The target is a bacterial HicB-like antitoxin domain-containing protein, from a toxin-antitoxin system: MKKDLTYFESLPWRVIIDPERQDDGSVIFVASHPDFDGVLGTGETPEEALTDLYAARRSMIEALLAEGYPVPEPTVTPFAVE

The starting design is a 93-residue minibinder: PPDVRVRRHPDGSIAIDFPVEASGPPRTIRVRDAPSDLTLRARRVPAPLGAVYLLVARRDGRELWGGAFVPPSASRIVVEIDPDFRRLRPRVR

Predicted structure:
């Protein structure tokens, strides 16, 4: 089975969005994936930061696949049933 | 090189801070660290909306692979390497 861009983009990536105060008192938002090091999005709103993160993630996945580098996958804890 | 900064944190992690280059050959940064040296190779490839740095850290015959997406506004990359040499964590600024 070939893992392509669609495969990696469909994985359950967790997202963290943190507000960051700038020196001038304004706030920006920084979005990241804990399980995907090296991608980051920013924006004046959380939605903008998230959109920017997804664009960065897409570019990264495409480059990693094209160069034969491993692409990370999120850690998924199996749901425990008794 | 004077534009490369290396910091060793109390927990044993190492941060390698270097500038984003517009273009150029792959770059190898050697960090002296007893009992064995650490090297970081960085190669820039073009990508939509920016560039990707392809990263390989080596120490004691082990490799850590990673990448960093670099938007046009970024000027530096910081690569942090865990003390156990298990994870390579790049970020841009």
């Amino acid at each position: 089975m070939k893992k392509d861009l669609t495969y990696f983009e469909s994985l359950p990536w967790r997202v963290i969005i943190d507000p960051e105060r700038q020196d001038d008192g304004s706030v920006i938002f920084v979005a990241s994936h804990p399980d995907f090091d090296g991608v980051l999005g920013t924006g004046e709103t959380p939605e903008e930061a998230l959109t920017d993160l997804y664009a960065a993630r897409r570019s990264m996945i495409e480059a990693l696949l094209a160069e034969g580098y491993p692409v990370p996958e999120p850690t998924v804890t199996p749901f425990a049933v008794e | 090189p004077p534009d490369v900064r290396v910091r060793r944190h109390p927990d044993g992690s190492i941060a390698i801070d270097f500038p984003v280059e517009a273009s150029g050959p792959p770059r190898t940064i050697r960090v002296r660290d007893a009992p064995s040296d650490l090297t970081l190779r960085a190669r820039r490839v073009p990508a939509p909306l920016g560039a990707v740095y392809l990263l390989v850290a080596r120490r004691d015959g082990r490799e850590l692979w990673g990448g960093a997406f670099v938007p046009p506004s970024a000027s530096r990359i910081v690569v942090e390497i865990d003390p156990d040499f298990r994870r390579l964590r790049p970020r841009v600024r």

The site combines a helical surface of the target, including Ala56, Ser59, Met60, Ala63 and Glu67, with loops that carry Asp37, Gly38, Tyr69 and Pro70. The binder meets it mostly with strands. Binder Val52 rests on the target's Met60 and Ala63, while binder Leu54, Val56 and Trp65 gather around the target's Tyr69. Binder Phe69 lies against the helix, and binder Arg43 and Arg87 form salt bridges to the target's Glu67 and Asp37, respectively.

All the structures and outcomes here come from a computational model, so they are plausible predictions that no experiment has checked. Each variant is built on the best design so far and compared with it.

## Lysine at position 88

The first variant has lysine in place of Leu88, a binder strand residue that only grazes the target's Asp37. The substitution is expected to reduce affinity sharply, and the starting design stays.

The model cannot place this variant on the target with any confidence. A positive charge near an aspartate sounds attractive, but the leucine may be needed to support the binder's own structure.

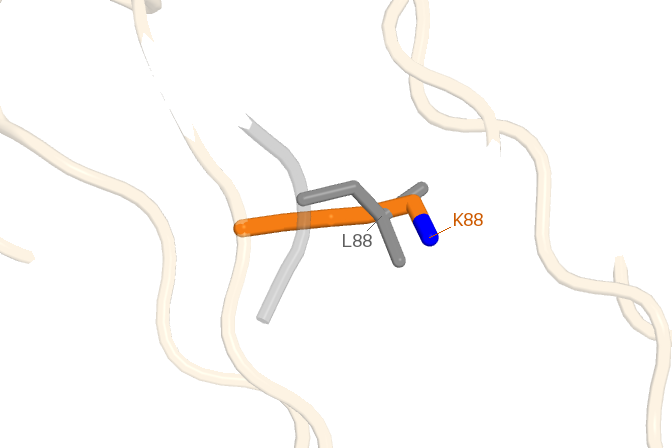
Lysine in place of Leu88, with no target residue near enough to draw; in the close-ups, the old side chain is gray, the new one orange and target residues blue. These views use one predicted model apiece and draw its polar contacts as dashes; the description keeps to bonds found in a majority of the models.

## Valine at position 34

Here valine takes the place of Ala34, in a binder loop with no steady contact with the target. The variant is a better predicted binder and becomes the best design so far.

The valine makes no steady contact either, so the interface does not explain the gain. Its branched side chain could be steadying the loop.

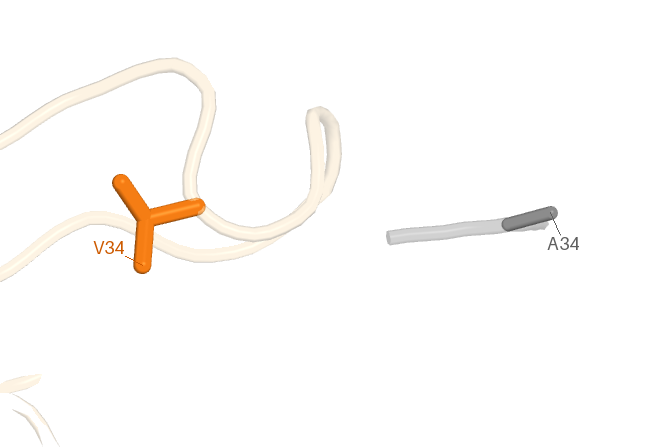
Valine in place of Ala34, with the old binder laid onto the new pose and no target residue in range.

## Arginine at position 65

This variant puts arginine in place of Trp65, a binder strand residue that lies against the target's Tyr69 and Pro70. The change is predicted to strengthen binding, and it is carried forward along with Val34.

Arginine touches the same target residues. Its long stem and flat, charged tip can lie along a ring much as tryptophan does, and it may suit this spot because it is also at ease in water.

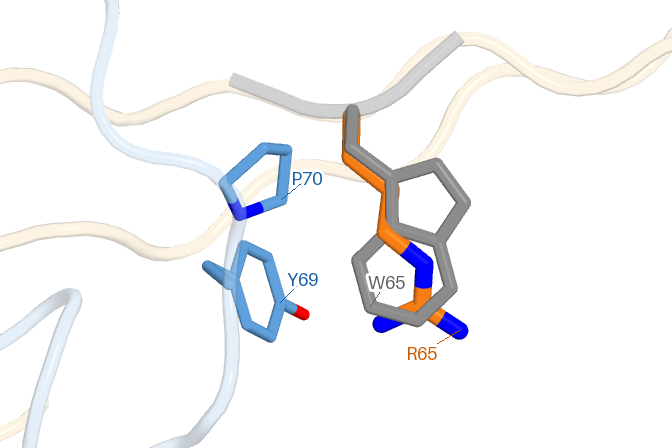
Arginine in place of Trp65, beside the target's Tyr69 and Pro70.

## Tyrosine at position 56

Tyrosine goes in place of Val56, on a binder strand that meets the target's Tyr69. The result is a far poorer predicted binder, and valine stays.

No reliable pose emerges. The likely trouble is size: with binder residues 54 and 65 already against the target's tyrosine, there may be no room for another ring.

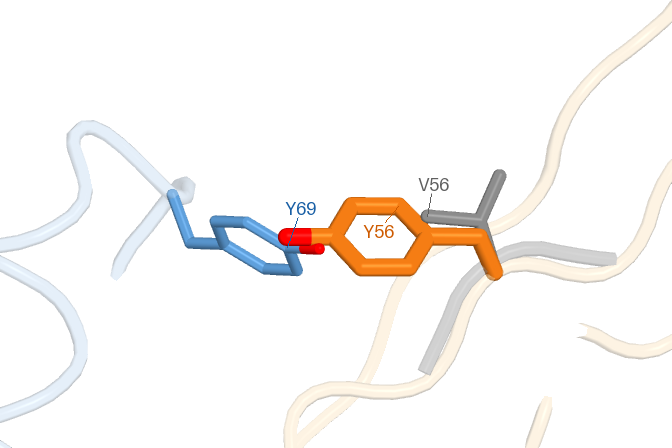
Tyrosine in place of Val56 near the target's Tyr69, with the variant laid onto the earlier design's pose.

## Arginine at position 25

The substitution is arginine in place of Pro25, a binder loop residue that has no lasting contact with the target. Predicted affinity is essentially unchanged, so the proline remains.

Arginine finds no partner on the target, which probably explains why the new charge matters so little.

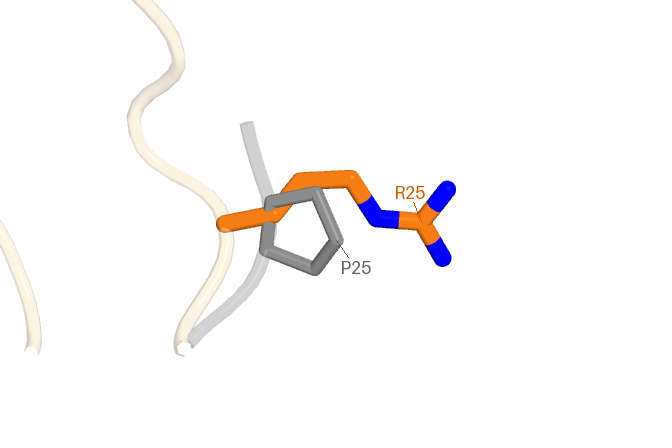
Arginine in place of Pro25, with no target residue close enough to show.

## Histidine at position 47

Next comes histidine in place of Ala47, in a binder loop that brushes the target's Ser59. This is predicted to weaken binding greatly and is set aside.

The histidine both presses against the target's Ser59 and hydrogen-bonds to it, so the contacts alone would suggest a gain. Perhaps making them pulls the loop away from its preferred fit on the helix.

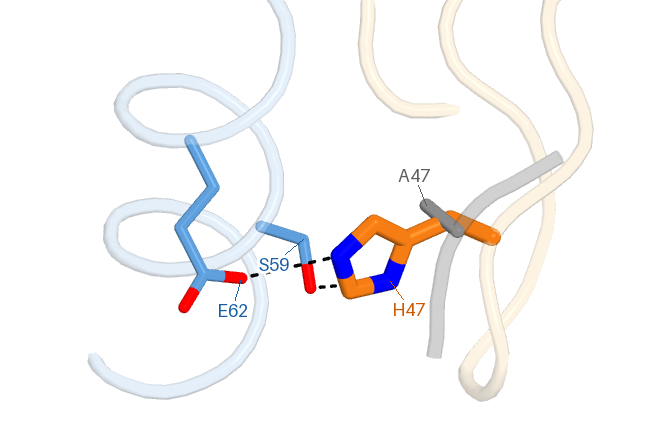
Histidine in place of Ala47, with the target's Ser59 and Glu62.

## Histidine at position 90

This variant has histidine in place of Pro90, a binder strand residue resting on the target's Asp37. Affinity is expected to fall steeply, and proline is retained.

Histidine still touches the target's Asp37 and reaches Gly38 too. Proline restricts the backbone in a way histidine cannot, and that rigidity may be worth more here than the extra reach.

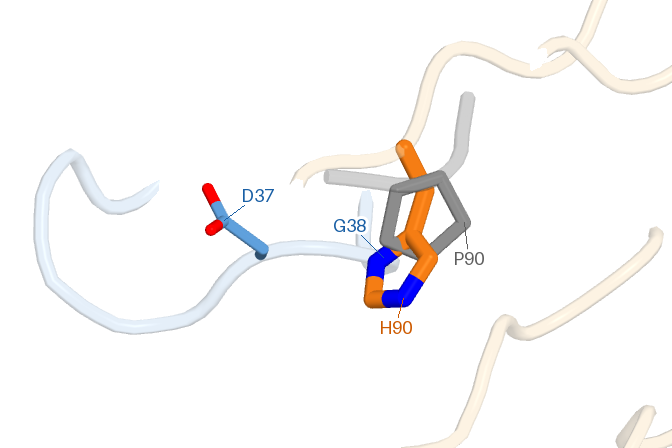
Histidine in place of Pro90, next to the target's Asp37 and Gly38.

## Alanine at position 67

Alanine in place of Gly67 adds a methyl group to a binder strand that passes lightly over the target's Asp37, Gly38 and Met60. The variant is a poorer predicted binder and is dropped.

The methyl settles against the target's Met60, but binder Val56 loses its contact with the target's Tyr69, and binder Pro90 loses its contact with Asp37. Even this small addition seems to act as a wedge, lifting other parts of the binder away.

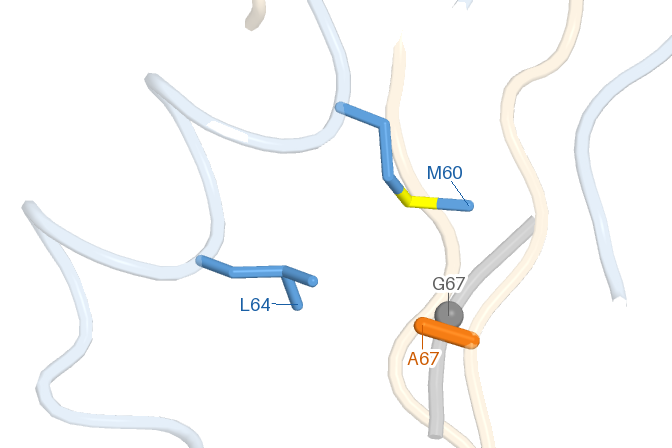
Alanine in place of Gly67, with the target's Met60 and Leu64.

## Arginine at position 49, alanine at position 56

This variant combines arginine in place of Leu49 with alanine in place of Val56. The binder's leucine sits in a loop and just reaches the target's Ala55, while its valine leans on the target's Tyr69. Together the substitutions are expected to enhance affinity, and both join Val34 and Arg65 in the best design so far.

Binder Arg49 forms a salt bridge with the target's Asp52. Ala56 only skims the target's Tyr69, and binder Arg65 gains a hydrogen bond to the backbone of the target's Gly68. The charge pair may help, and so may the extra room at position 56, where tyrosine fared badly. Neither substitution is tested alone, so the credit cannot be divided.

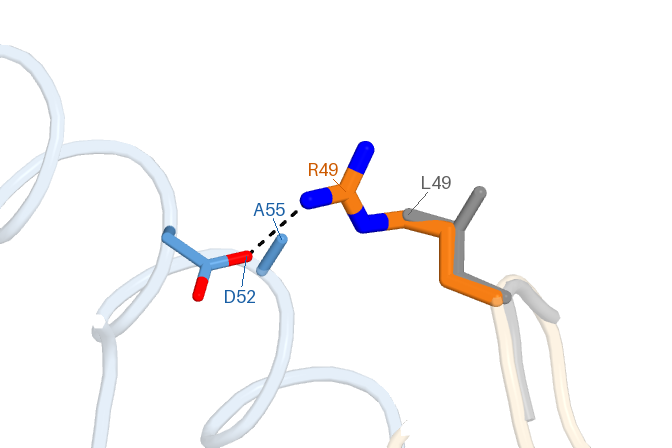
Arginine in place of Leu49, with the target's Asp52 and Ala55.

## Serine at position 47, leucine at position 66

Here the binder has serine in place of Ala47 and leucine in place of Gly66. The alanine lightly touches the target's Ser59, and the glycine, on a strand, lies just within reach of the target's Leu64 and Tyr69. The pair is predicted to weaken binding, and neither is kept.

Ser47 hydrogen-bonds to the target's Ser59, while Leu66 makes only faint contact with Tyr69. Either could be responsible. As with histidine at position 47, a hydrogen bond to that serine is no guarantee of improvement.

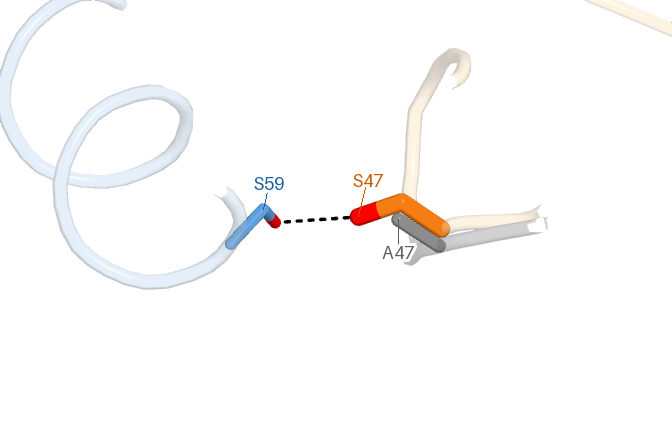
Serine in place of Ala47, beside the target's Ser59.

## Tyrosine at position 87

Tyrosine in place of Arg87 removes a charge from a binder loop, where it forms a salt bridge with the target's Asp37. The variant is about as good a predicted binder as the best design so far, which keeps its arginine.

The bridge disappears, and tyrosine makes no steady contact to replace it. This charge pair apparently contributes little, perhaps because water competes for both partners.

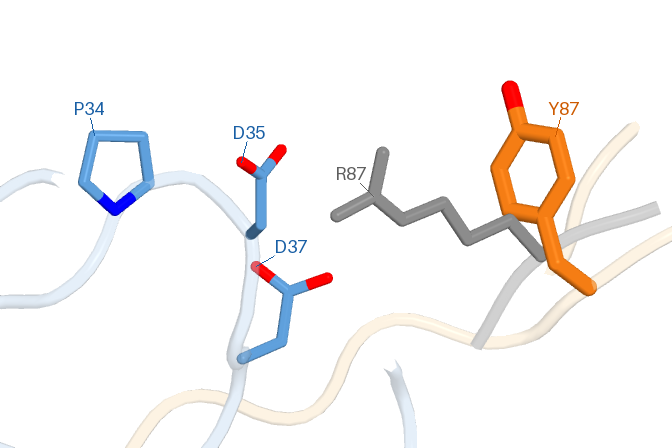
Tyrosine in place of Arg87, with the target's Pro34, Asp35 and Asp37.

## Valine at position 66

This time valine goes in place of Gly66, the binder residue that grazes the target's Leu64 and Tyr69. Predicted binding is much weaker, so glycine stays.

The binder adopts a different pose, in which valine has no steady target contact. The original arrangement probably leaves too little space for a side chain here, which would also fit the earlier leucine variant.

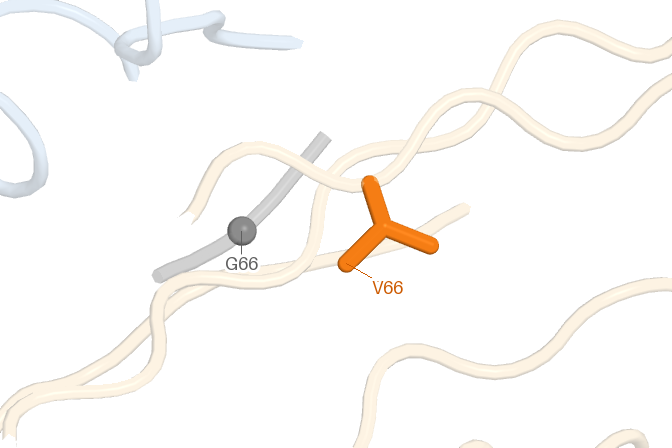
Valine in place of Gly66, with the old binder laid onto the new pose and no target residue near enough to appear.

## Isoleucine at position 69

The substitution is isoleucine in place of the binder's Phe69. This strand residue covers the target's Ala56 and Ser59 and makes a backbone-to-backbone hydrogen bond with the target's Gly38. The change is expected to reduce affinity markedly and is not adopted.

The backbone bond survives, but isoleucine touches the target's Ser59 and Met60 and no longer covers Ala56. Both side chains are hydrophobic, so shape is the likely difference: a broad, flat ring can spread over small helix residues in a way a branched chain cannot.

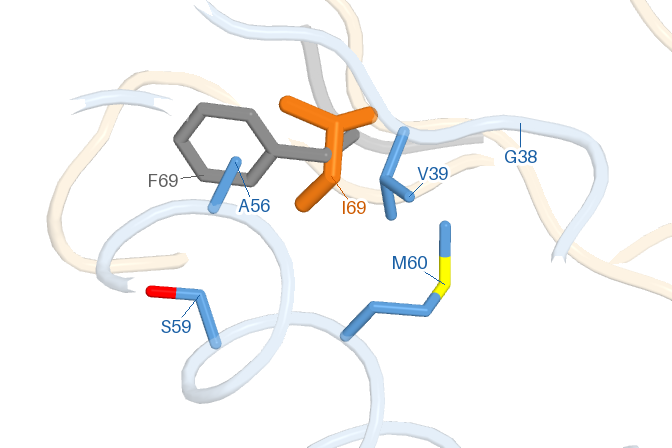
Isoleucine in place of Phe69, among the target's Gly38, Val39, Ala56, Ser59 and Met60.

## Methionine at position 66, asparagine at position 89

This variant pairs methionine in place of Gly66 with asparagine in place of Arg89. The binder's glycine sits lightly by the target's Leu64 and Tyr69, and its arginine, on a strand, lies against the target's Asp37. The combination makes a much poorer predicted binder and is discarded.

The pose changes, and neither new residue keeps steady contact with the target. Crowding at position 66 could be enough to explain this, given the valine result, so the effect of losing Arg89 remains unknown.

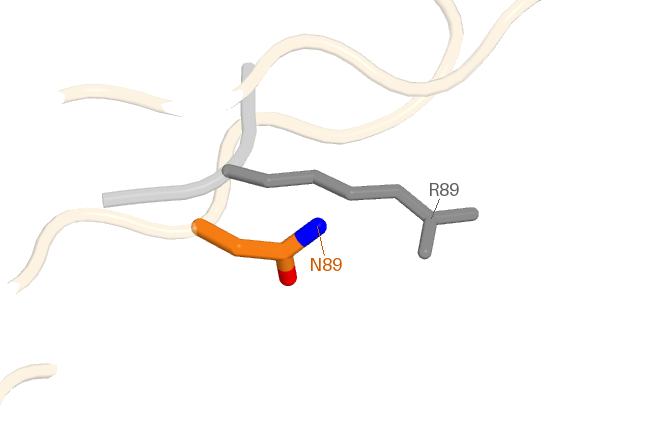
Asparagine in place of Arg89, with the old binder laid onto the new pose and no target residue within range.

## Proline at position 45

Proline goes in place of Val45, a binder strand residue in slight contact with the target's Ala63 and Glu67. A large loss of affinity is predicted, and valine remains.

The binder docks differently, with the proline out of steady contact. Proline lacks the backbone hydrogen that strands use to pair, so it may distort the sheet carrying binder Arg43 and the neighboring interface residues.

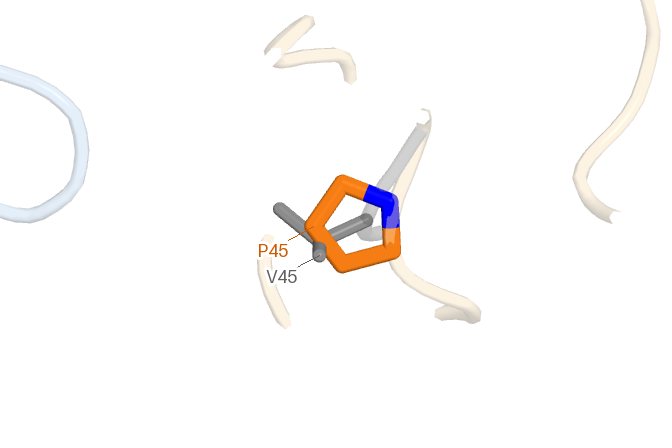
Proline in place of Val45, with the old binder laid onto the new pose and no target residue close enough to draw.

## Glutamate at position 48

Here glutamate takes the place of Pro48, a binder loop residue that at this stage only brushes the target's Ser59. The substitution is expected to leave affinity about where it is, and proline stays.

Glutamate makes the same glancing contact. The side chain probably faces mostly toward water, where a charge is easily accommodated.

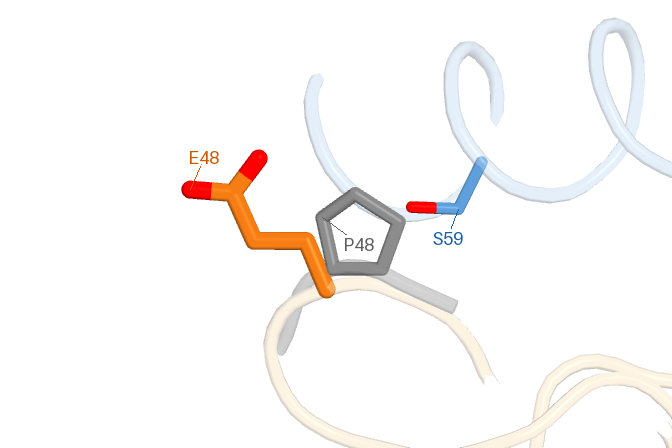
Glutamate in place of Pro48, near the target's Ser59.

## Tyrosine at position 54

This variant has tyrosine in place of Leu54, a binder strand residue nestled against the target's Glu67 and Tyr69. It is predicted to weaken binding severely and is not carried forward.

The binder takes up another pose, and the new tyrosine has no steady contact with the target. Leucine seems to fit a space that a longer, rigid ring with a polar tip does not.

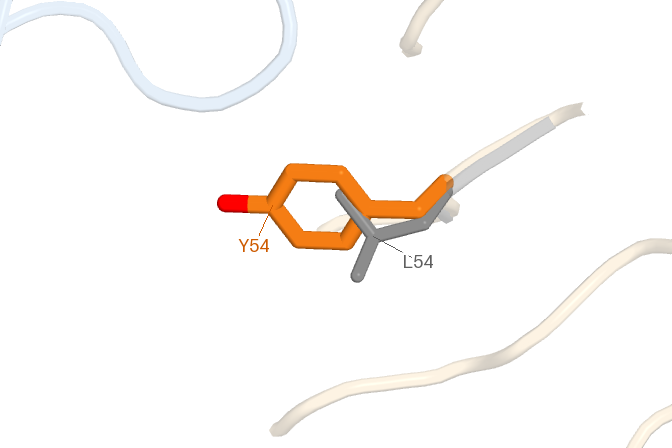
Tyrosine in place of Leu54, with the old binder laid onto the new pose and no target residue near enough to show.

## Arginine at position 66

Arginine in place of Gly66 puts a long, charged side chain where the binder skims the target's Leu64 and Tyr69. The variant is a far poorer predicted binder, and glycine is kept.

Arg66 does reach the target's Tyr69, but the pose shifts. Binder Arg65 loses its hold on the target's Tyr69 and Pro70, along with its hydrogen bond to the Gly68 backbone. Every variant with a side chain at position 66 fares worse, suggesting that glycine lets this strand sit close to the target.

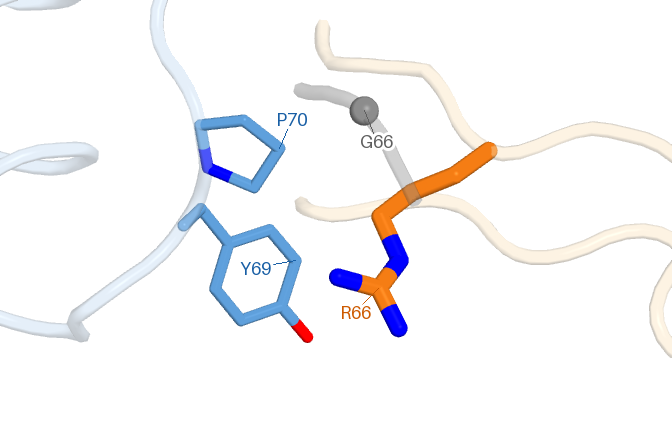
Arginine in place of Gly66, with the target's Tyr69 and Pro70.

## What the predictions favor

The best design overall carries Val34, Arg49, Ala56 and Arg65: PPDVRVRRHPDGSIAIDFPVEASGPPRTIRVRDVPSDLTLRARRVPAPRGAVYLLAARRDGRELRGGAFVPPSASRIVVEIDPDFRRLRPRVR

It is a far better predicted binder than the starting design, and its interface is modelled with confidence.

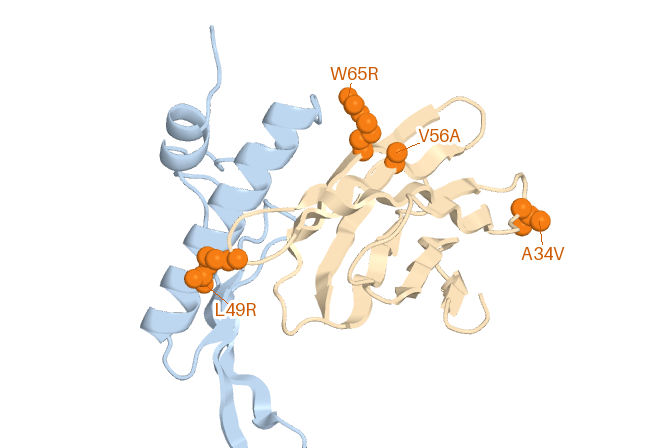
The whole final complex, with the target in pale blue, the binder in pale orange and the side chains that differ from the start as orange spheres.

Against the target's helical surface, the predictions favor nonpolar side chains of the right shape: a flat ring at binder position 69 over the target's Ala56 and Ser59, and leucine at 54 against Glu67 and Tyr69. Binder Val52, never varied, covers the target's Met60 and Ala63. Arginine suits binder position 65, where it lies on the target's Tyr69 and Pro70 and hydrogen-bonds to the Gly68 backbone, with a small residue nearby at binder position 56.

Along the target's Asp37 and Gly38 loop, binder Arg89 and Pro90 rest on the aspartate, and the backbones of binder Phe69 and Pro90 hydrogen-bond to the glycine. Binder arginines at 43, 49 and 87 pair with the target's Glu67, Asp52 and Asp37, respectively, though the bridge from 87 appears dispensable.

The predictions argue against adding side chains at binder Gly66 and Gly67, tyrosine at 54 or 56, proline at 45, lysine at 88 and histidine at 90. They also favor keeping alanine at binder position 47 over reaching for a hydrogen bond to the target's Ser59. On this surface, a new contact seems worth having only if the rest of the binder can stay closely seated.